# Reading the interface between a minibinder and a WYL domain

A tyrosine stood on one strand of the target, in a site rich in lysines and arginines, offering both a ring to pack against and a hydroxyl for hydrogen bonding. The target was a WYL domain-containing protein from Bacillus, and the binder was a 91-residue minibinder. All structures and changes in binding described here were computed, not measured.

Target sequence: MKSLLNRSLNEKSVLDMIYMKNDGTVSKRAIIVHQLKQQYVRAFCFSSRQTKTFRIGNIRCSSFLL

Starting binder: SEEEEFERLNDRLLELVELAVEKLGIKSFNMEAIEIESKDGRKILAVIEDDEDDNDYFFIMDRNGNIEAFRVNRKDPRYDEIKERILELVR

Modelled complex:
């Protein structure tokens, strides 16, 4: 997981991310990573047009878009 | 720059979140933060959802690093009303 986040950070590439809350609620987010930390990622989220911070432990899978 | 400023503010907010989780004894939670352009400048809103105790914790940090903190119980019959009043602070 962190390798894909790192790649988004370094290449400024759009990552398609599946985010799952502890209750099983799932959302799909298109992001570009701005800052990567031990447990958190700060990223621009295209659907909301906002910078958000997510817990890395809640990211289930990702793939690159373009 | 404003981006560098908010990287630093985000770092401080996450330190606060980790401290709050520790001090409150929260063992299982969800967290998300959002940077919002409000009437008096950009702010960071962080929400911690405690899985065990039905409390949501809201932190609002302004550009100067000032923090307002709120706790709302999800079982309070006025939960939606109270949450909406908190969210008005970042609009």
């Amino acid at each position: 997981m962190k390798s894909l986040l790192n790649r988004s950070l370094n290449e400024k590439s759009v990552l398609d991310m599946i985010y799952m809350k502890n209750d099983g609620t799932v959302s799909k987010r298109a992001i570009i990573v701005h800052q990567l930390k031990q447990q958190y990622v700060r990223a621009f989220c295209f659907s909301s047009r906002q910078t958000k911070t997510f817990r890395i432990g809640n990211i289930r899978c990702s793939s690159f878009l373009l | 720059s404003e981006e560098e400023e908010f990287e630093r503010l985000n770092d401080r907010l996450l330190e606060l979140v980790e401290l709050a989780v520790e001090k409150l004894g929260i063992k299982s939670f969800n967290m998300e933060a959002i940077e919002i352009e409000s009437k008096d400048g950009r702010k960071i809103l962080a929400v911690i959802e405690d899985d065990e105790d039905d409390n949501d914790y809201f932190f609002i940090m302004d550009r100067n690093g000032n923090i307002e903190a709120f706790r709302v119980n999800r079982k309070d019959p006025r939960y939606d009303e109270i949450k909406e009043r908190i969210l008005e602070l970042v609009r």

That tyrosine, target Y40, met both the binder's first helix and its first strand. The helix also lay against target Q35, K37 and R42, while the strand paired with the target backbone at T51 and T53. Each variant was made from, and compared with, the best design so far, called the reference.

## The first strand and the first helix

The predicted verdict on A33N, in the binder's first strand, was greatly reduced binding. Binder A33 had hydrogen-bonded backbone to backbone with target T53, and with asparagine there the binder could not be placed reliably. The larger, polar side chain may not have fitted where the strands paired.

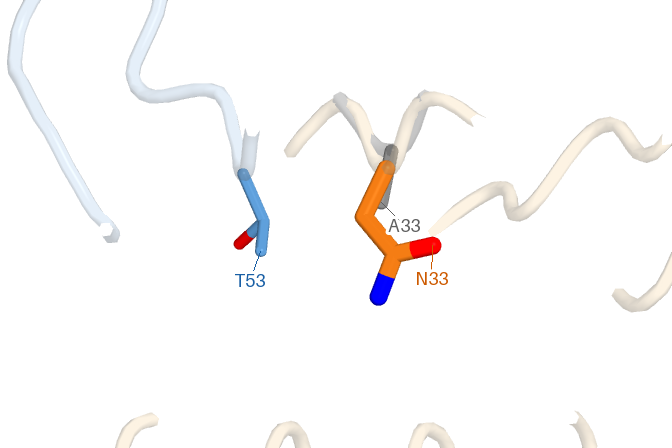
A33N beside target T53, with the old side chain in gray, the new one in orange and the target residue in blue. These views use one predicted model apiece and draw its polar contacts as dashes; a bond that most other predictions lack is treated as absent in the text.

Following E7D, N10F and F29Y together, the modelled complex was far less stable. Binder E7 had rested against target Q35, and binder N10 had hydrogen-bonded to target K37 and T53 while touching target R42. Binder F29 had lain against target R55, its backbone bonding to target N22 and R55. No dependable arrangement emerged, and the loss could not be assigned to any single mutation.

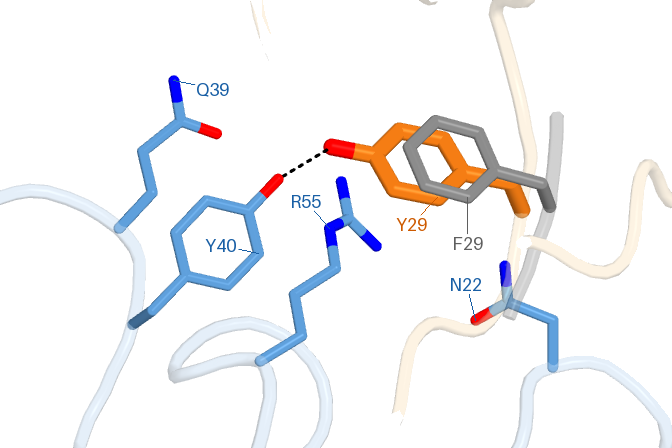
F29Y with target N22, Q39, Y40 and R55.

With E7N in place, the binder was predicted to outbind the reference. The new helix residue kept the contact with target Q35 and added a hydrogen bond to target K37, although binder D11 lost its bond to target Q35. An amide oxygen can accept a hydrogen bond from lysine, which plausibly explained the gain. E7N was carried forward.

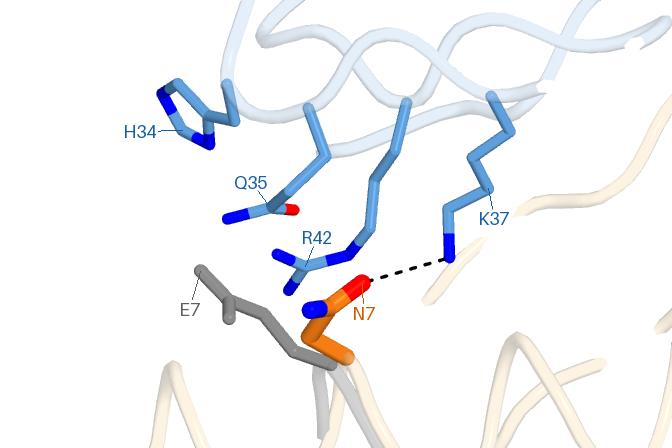
E7N with target H34, Q35, K37 and R42.

Given F29Y alone, the binder was expected to bind the target much less readily. The phenylalanine's contacts with target N22 and R55 gave way to an uncertain placement of the whole binder. Tyrosine differs only by a hydroxyl, so a polar group at the tip of this ring was probably unwelcome. This mutation might have sufficed to spoil the earlier triple variant.

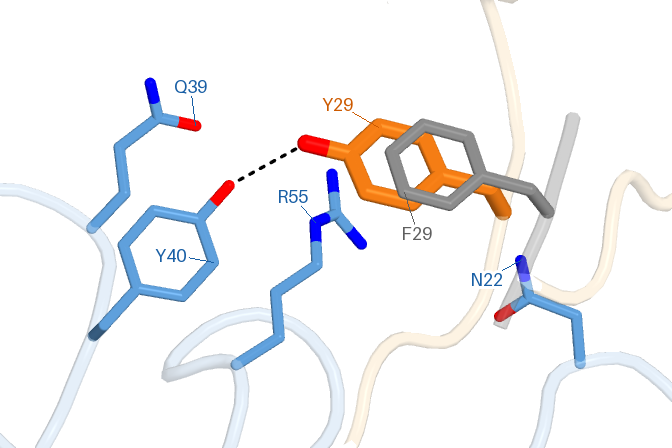
F29Y among target N22, Q39, Y40 and R55.

For N7D, N10F and K75N together, the computed verdict was much weaker binding. Binder N7 and N10 had both hydrogen-bonded to target K37, whereas binder K75, in a loop, had no lasting contact. The variant had no trustworthy position on the target. Phenylalanine cannot reproduce asparagine's side-chain hydrogen bonds, which made N10F a suspect, but it was never tested alone.

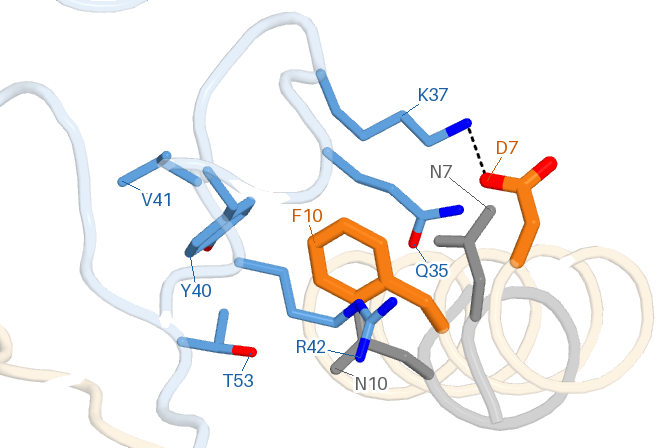
N10F and N7D with target Q35, K37, Y40, R42 and T53.

After F29L, the complex was predicted to be far less stable. Leucine kept the position hydrophobic but removed the ring beside target R55, and no clear binding mode remained. Aromatic faces pair well with arginine's flat, charged end, so hydrophobicity alone was apparently insufficient.

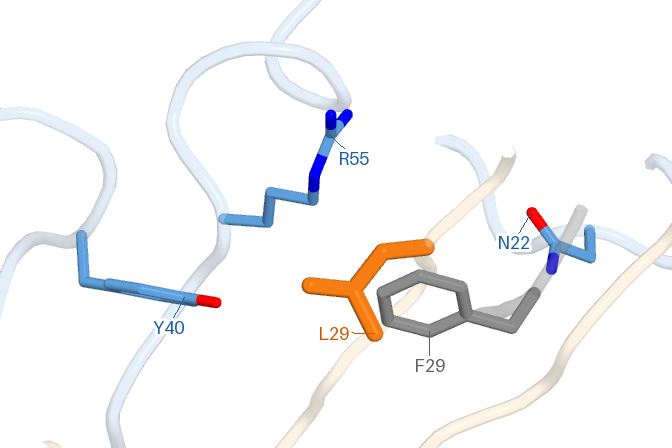
F29L with target N22, Y40 and R55.

With L14V in its helix, the modelled binder fell far short of the reference. Binder L14 had nestled against target K37, Y40 and T53, while the valine variant could not be docked with confidence. Valine is shorter and less suited to a helix, and either property could have disturbed this packing.

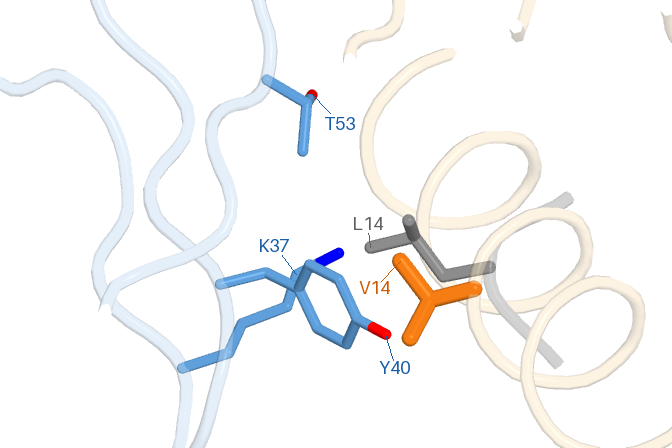
L14V with target K37, Y40 and T53.

Carrying N7K, the binder was predicted to bind less readily. Lysine still touched target Q35, but the hydrogen bonds from binder positions 7 and 10 to target K37 disappeared. Binder D11 regained its bond to target Q35, evidently without making up the difference. A positive charge near target K37 probably suited the site less well than a hydrogen-bond acceptor.

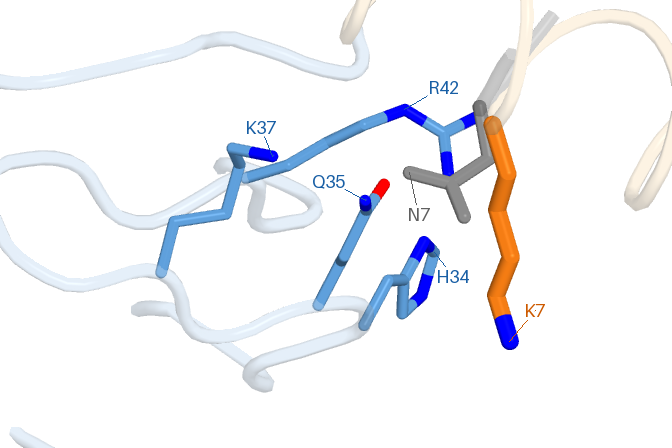
N7K with target H34, Q35, K37 and R42.

## Along the paired strand and a nearby loop

The predicted verdict on E35D was a large loss of binding. Binder E35 had formed a salt bridge with target R42 and had both packed against target T51 and paired with its backbone. Aspartate kept the charge, yet yielded no reliable complex. Being one methylene shorter, it may have been unable to reach the arginine while the strands stayed paired.

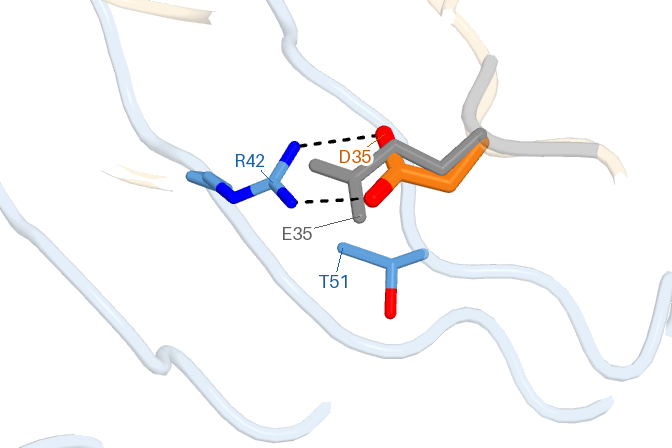
E35D with target R42 and T51.

Following E35W, the computed complex was much less stable. Tryptophan offered ample surface but no charge for target R42, and the binder's placement became uncertain. Together with the aspartate result, this suggested that the position needed both glutamate's charge and its reach.

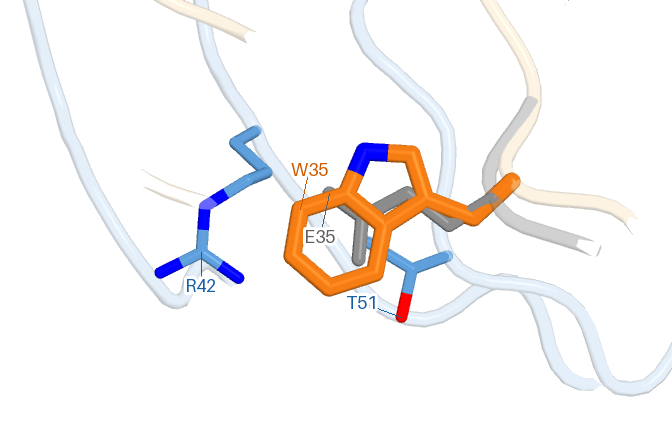
E35W with target R42 and T51.

With M31E in place, the binder was predicted to underperform the reference by a wide margin. Binder M31 had packed against target Y40 and R55, with a backbone hydrogen bond to target Y19. The variant settled into no convincing arrangement. Despite the nearby arginine, this spot seemed to call for nonpolar packing, perhaps because stripping water from a carboxylate is costly.

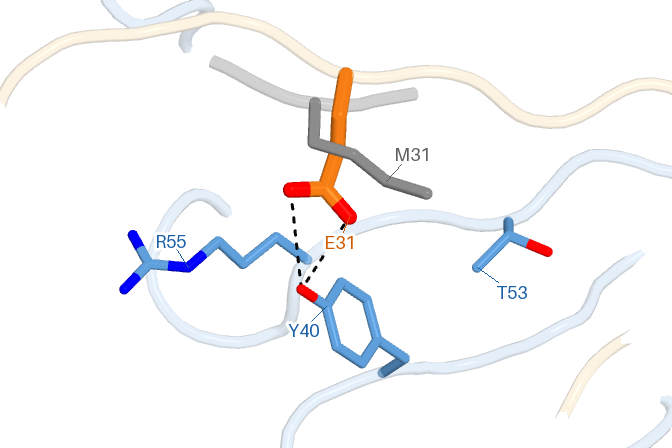
M31E with target Y40, T53 and R55.

Given the loop mutation D51T, the binder was expected to bind about as before. Aspartate had hydrogen-bonded to target N22, which threonine only grazed, and binder S28, F29 and N30 also lost their bonds to that residue. In exchange, binder N30 and M31 gained contacts with target N58, and binder E49 with target N22. These shifts apparently balanced, and the mutation was not kept.

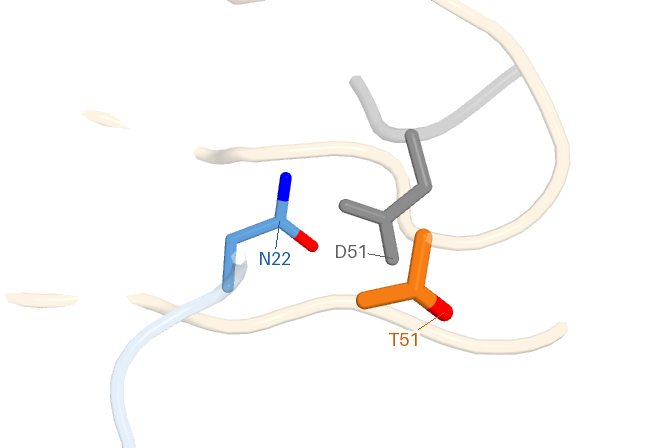
D51T beside target N22.

The computed verdict on I34V was improved binding. Both side chains lay against target Q50 and K52, so the contacts did not explain the gain. Valine retains the branching that suits a strand, with one carbon fewer. I34V joined E7N in the reference.

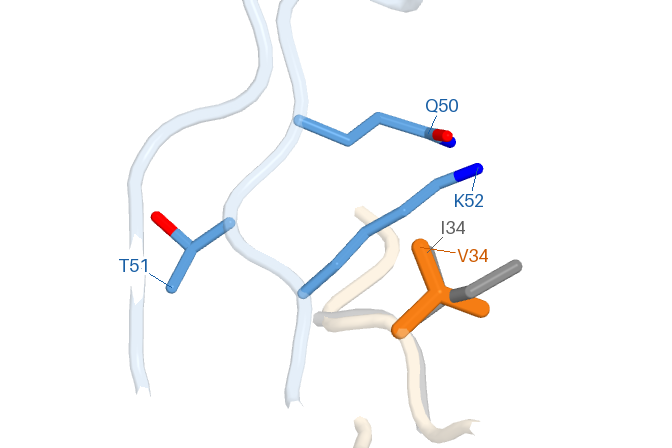
I34V with target Q50, T51 and K52.

## Around target Y40 and K21

Following E18I, F29E and A33D, the modelled complex was far less stable, and its geometry was unresolved. Binder E18 had hydrogen-bonded to target Y40, which an isoleucine side chain cannot do. The other mutations removed the ring beside target R55 and put a charge where the binder paired with target T53. Any of these could have contributed.

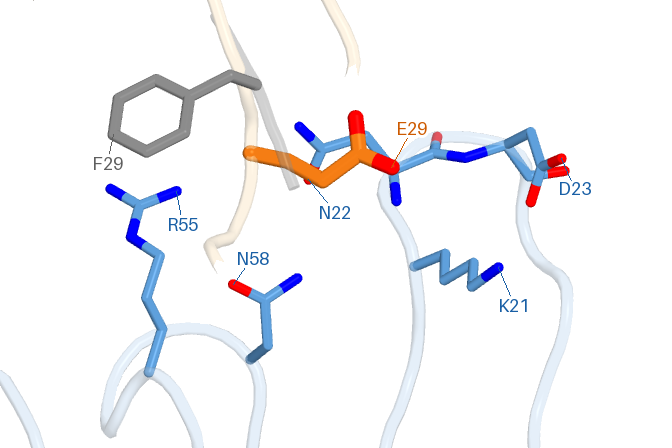
F29E, laid onto the earlier design's pose, with target K21, N22, D23, R55 and N58.

With E49V in its second strand, the binder was predicted to trail far behind the reference. Binder E49 had formed a salt bridge with target K21, and the valine variant found no well-defined position. The charge pair seemed to matter, even though it lay outside the paired strand.

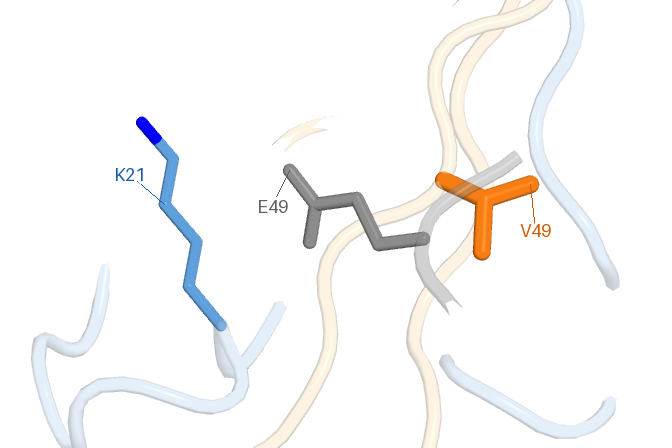
E49V beside target K21.

Carrying E49P, the binder was expected to bind much less readily. Proline touched target N22 instead of bridging to target K21, and binder S28, F29 and N30 lost their hydrogen bonds to target N22. New contacts, from binder N30 to the backbone of target K21 and from binder E32 to target K52, did not compensate. The missing charge was the likely common cause for both mutations here, and proline may also have distorted the strand.

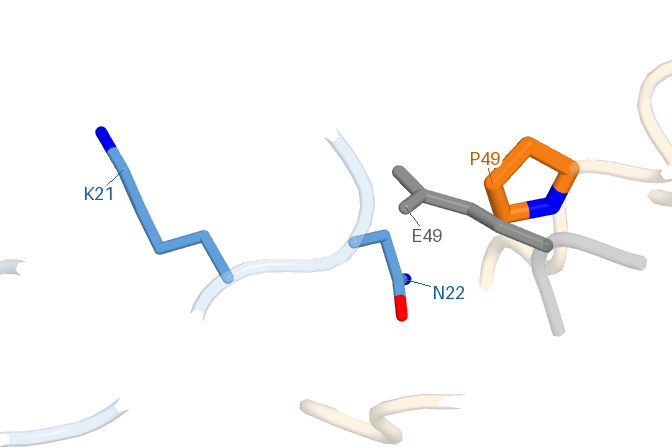
E49P with target K21 and N22.

For F29W, N30W and R74L together, the predicted verdict was improved binding. Binder W29 kept the packing and backbone bond to target R55, gave up the bond to target N22 and reached target Y40. Binder N30 had touched target K21 and hydrogen-bonded to target N58 and the backbone of target N22; its replacement lay against target Y19, K21 and N58. Binder loop position 74 made no consistent contact before or after. Broader aromatic packing plausibly helped, though this variant could not divide the credit. All three mutations were carried forward.

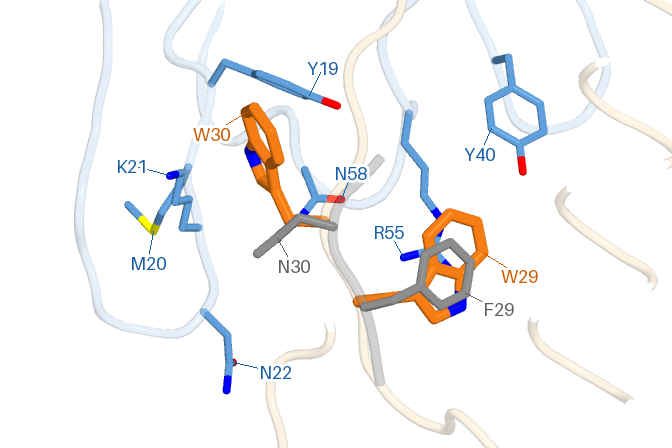
N30W and F29W with target Y19, K21, N22, Y40, R55 and N58.

After L14D, the computed complex was far less stable. Aspartate put a short, charged side chain where leucine had packed against target K37, Y40 and T53, and no credible docking remained. As with valine, losing leucine's nonpolar reach was a likely cause, and the neighbouring target lysine offered no rescue.

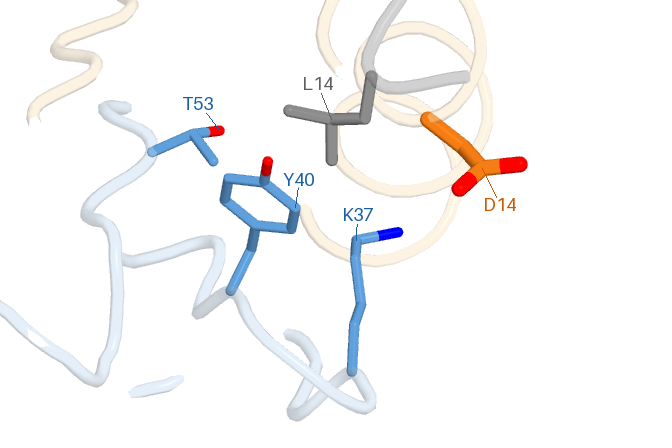
L14D, laid onto the earlier design's pose, with target K37, Y40 and T53.

With W30N restoring the original residue, the binder was predicted to fall well below the reference. Asparagine bonded to the backbone of target M20 and still touched target N58, but the packing against target Y19 and K21 was gone. Binder M31 gained a backbone bond to target N58, while binder N10 lost its bond to target K37. This large drop isolated binder W30 as important in this background, probably through its broad ring, and left the separate effects of F29W and R74L unknown.

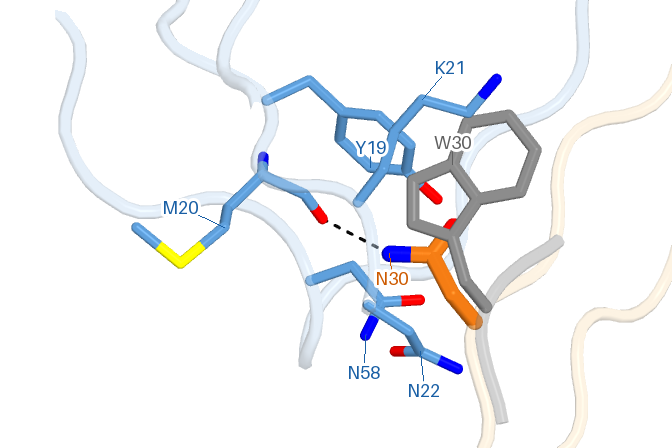
W30N with target Y19, M20, K21, N22 and N58.

## The whole interface

The best design carried E7N, F29W, N30W, I34V and R74L. It was predicted to bind far better than the starting binder, with a confidently modelled interface.

Final binder: SEEEEFNRLNDRLLELVELAVEKLGIKSWWMEAVEIESKDGRKILAVIEDDEDDNDYFFIMDRNGNIEAFRVNLKDPRYDEIKERILELVR

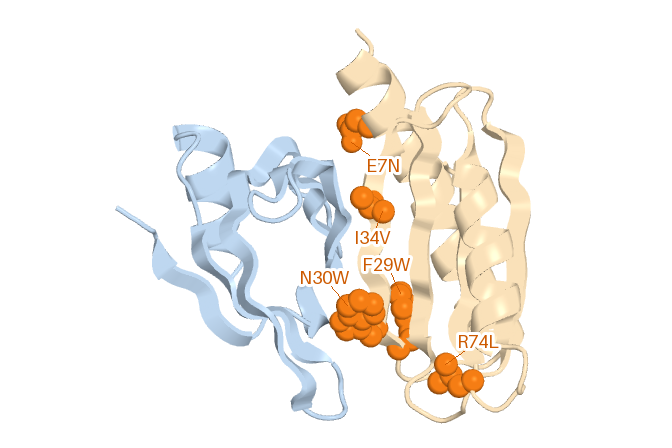
The final complex, with the target in pale blue, the binder in pale orange and the side chains that differ from the start as orange spheres.

The predictions favored a binder that paired a strand with target T51 and T53 and surrounded target Y40 with nonpolar side chains. Along that strand, they favored phenylalanine or tryptophan at binder position 29 beside target R55, and tryptophan at binder position 30 against target Y19, K21 and N58. Methionine at 31, a small alanine at 33 and valine at 34 completed the binder's pattern. On the helix, they favored leucine at 14 and asparagine at 7, which joined binder N10 in hydrogen bonding to target K37.

Negative charge appeared useful at particular places, notably the glutamates at binder positions 35 and 49, which reached target R42 and K21. Although the site was rich in positive residues, the predictions argued against acids at binder packing positions 14 and 31. They also argued against shortening binder L14 or E35, removing either salt bridge, putting asparagine at binder position 33, or placing tyrosine or leucine at binder position 29.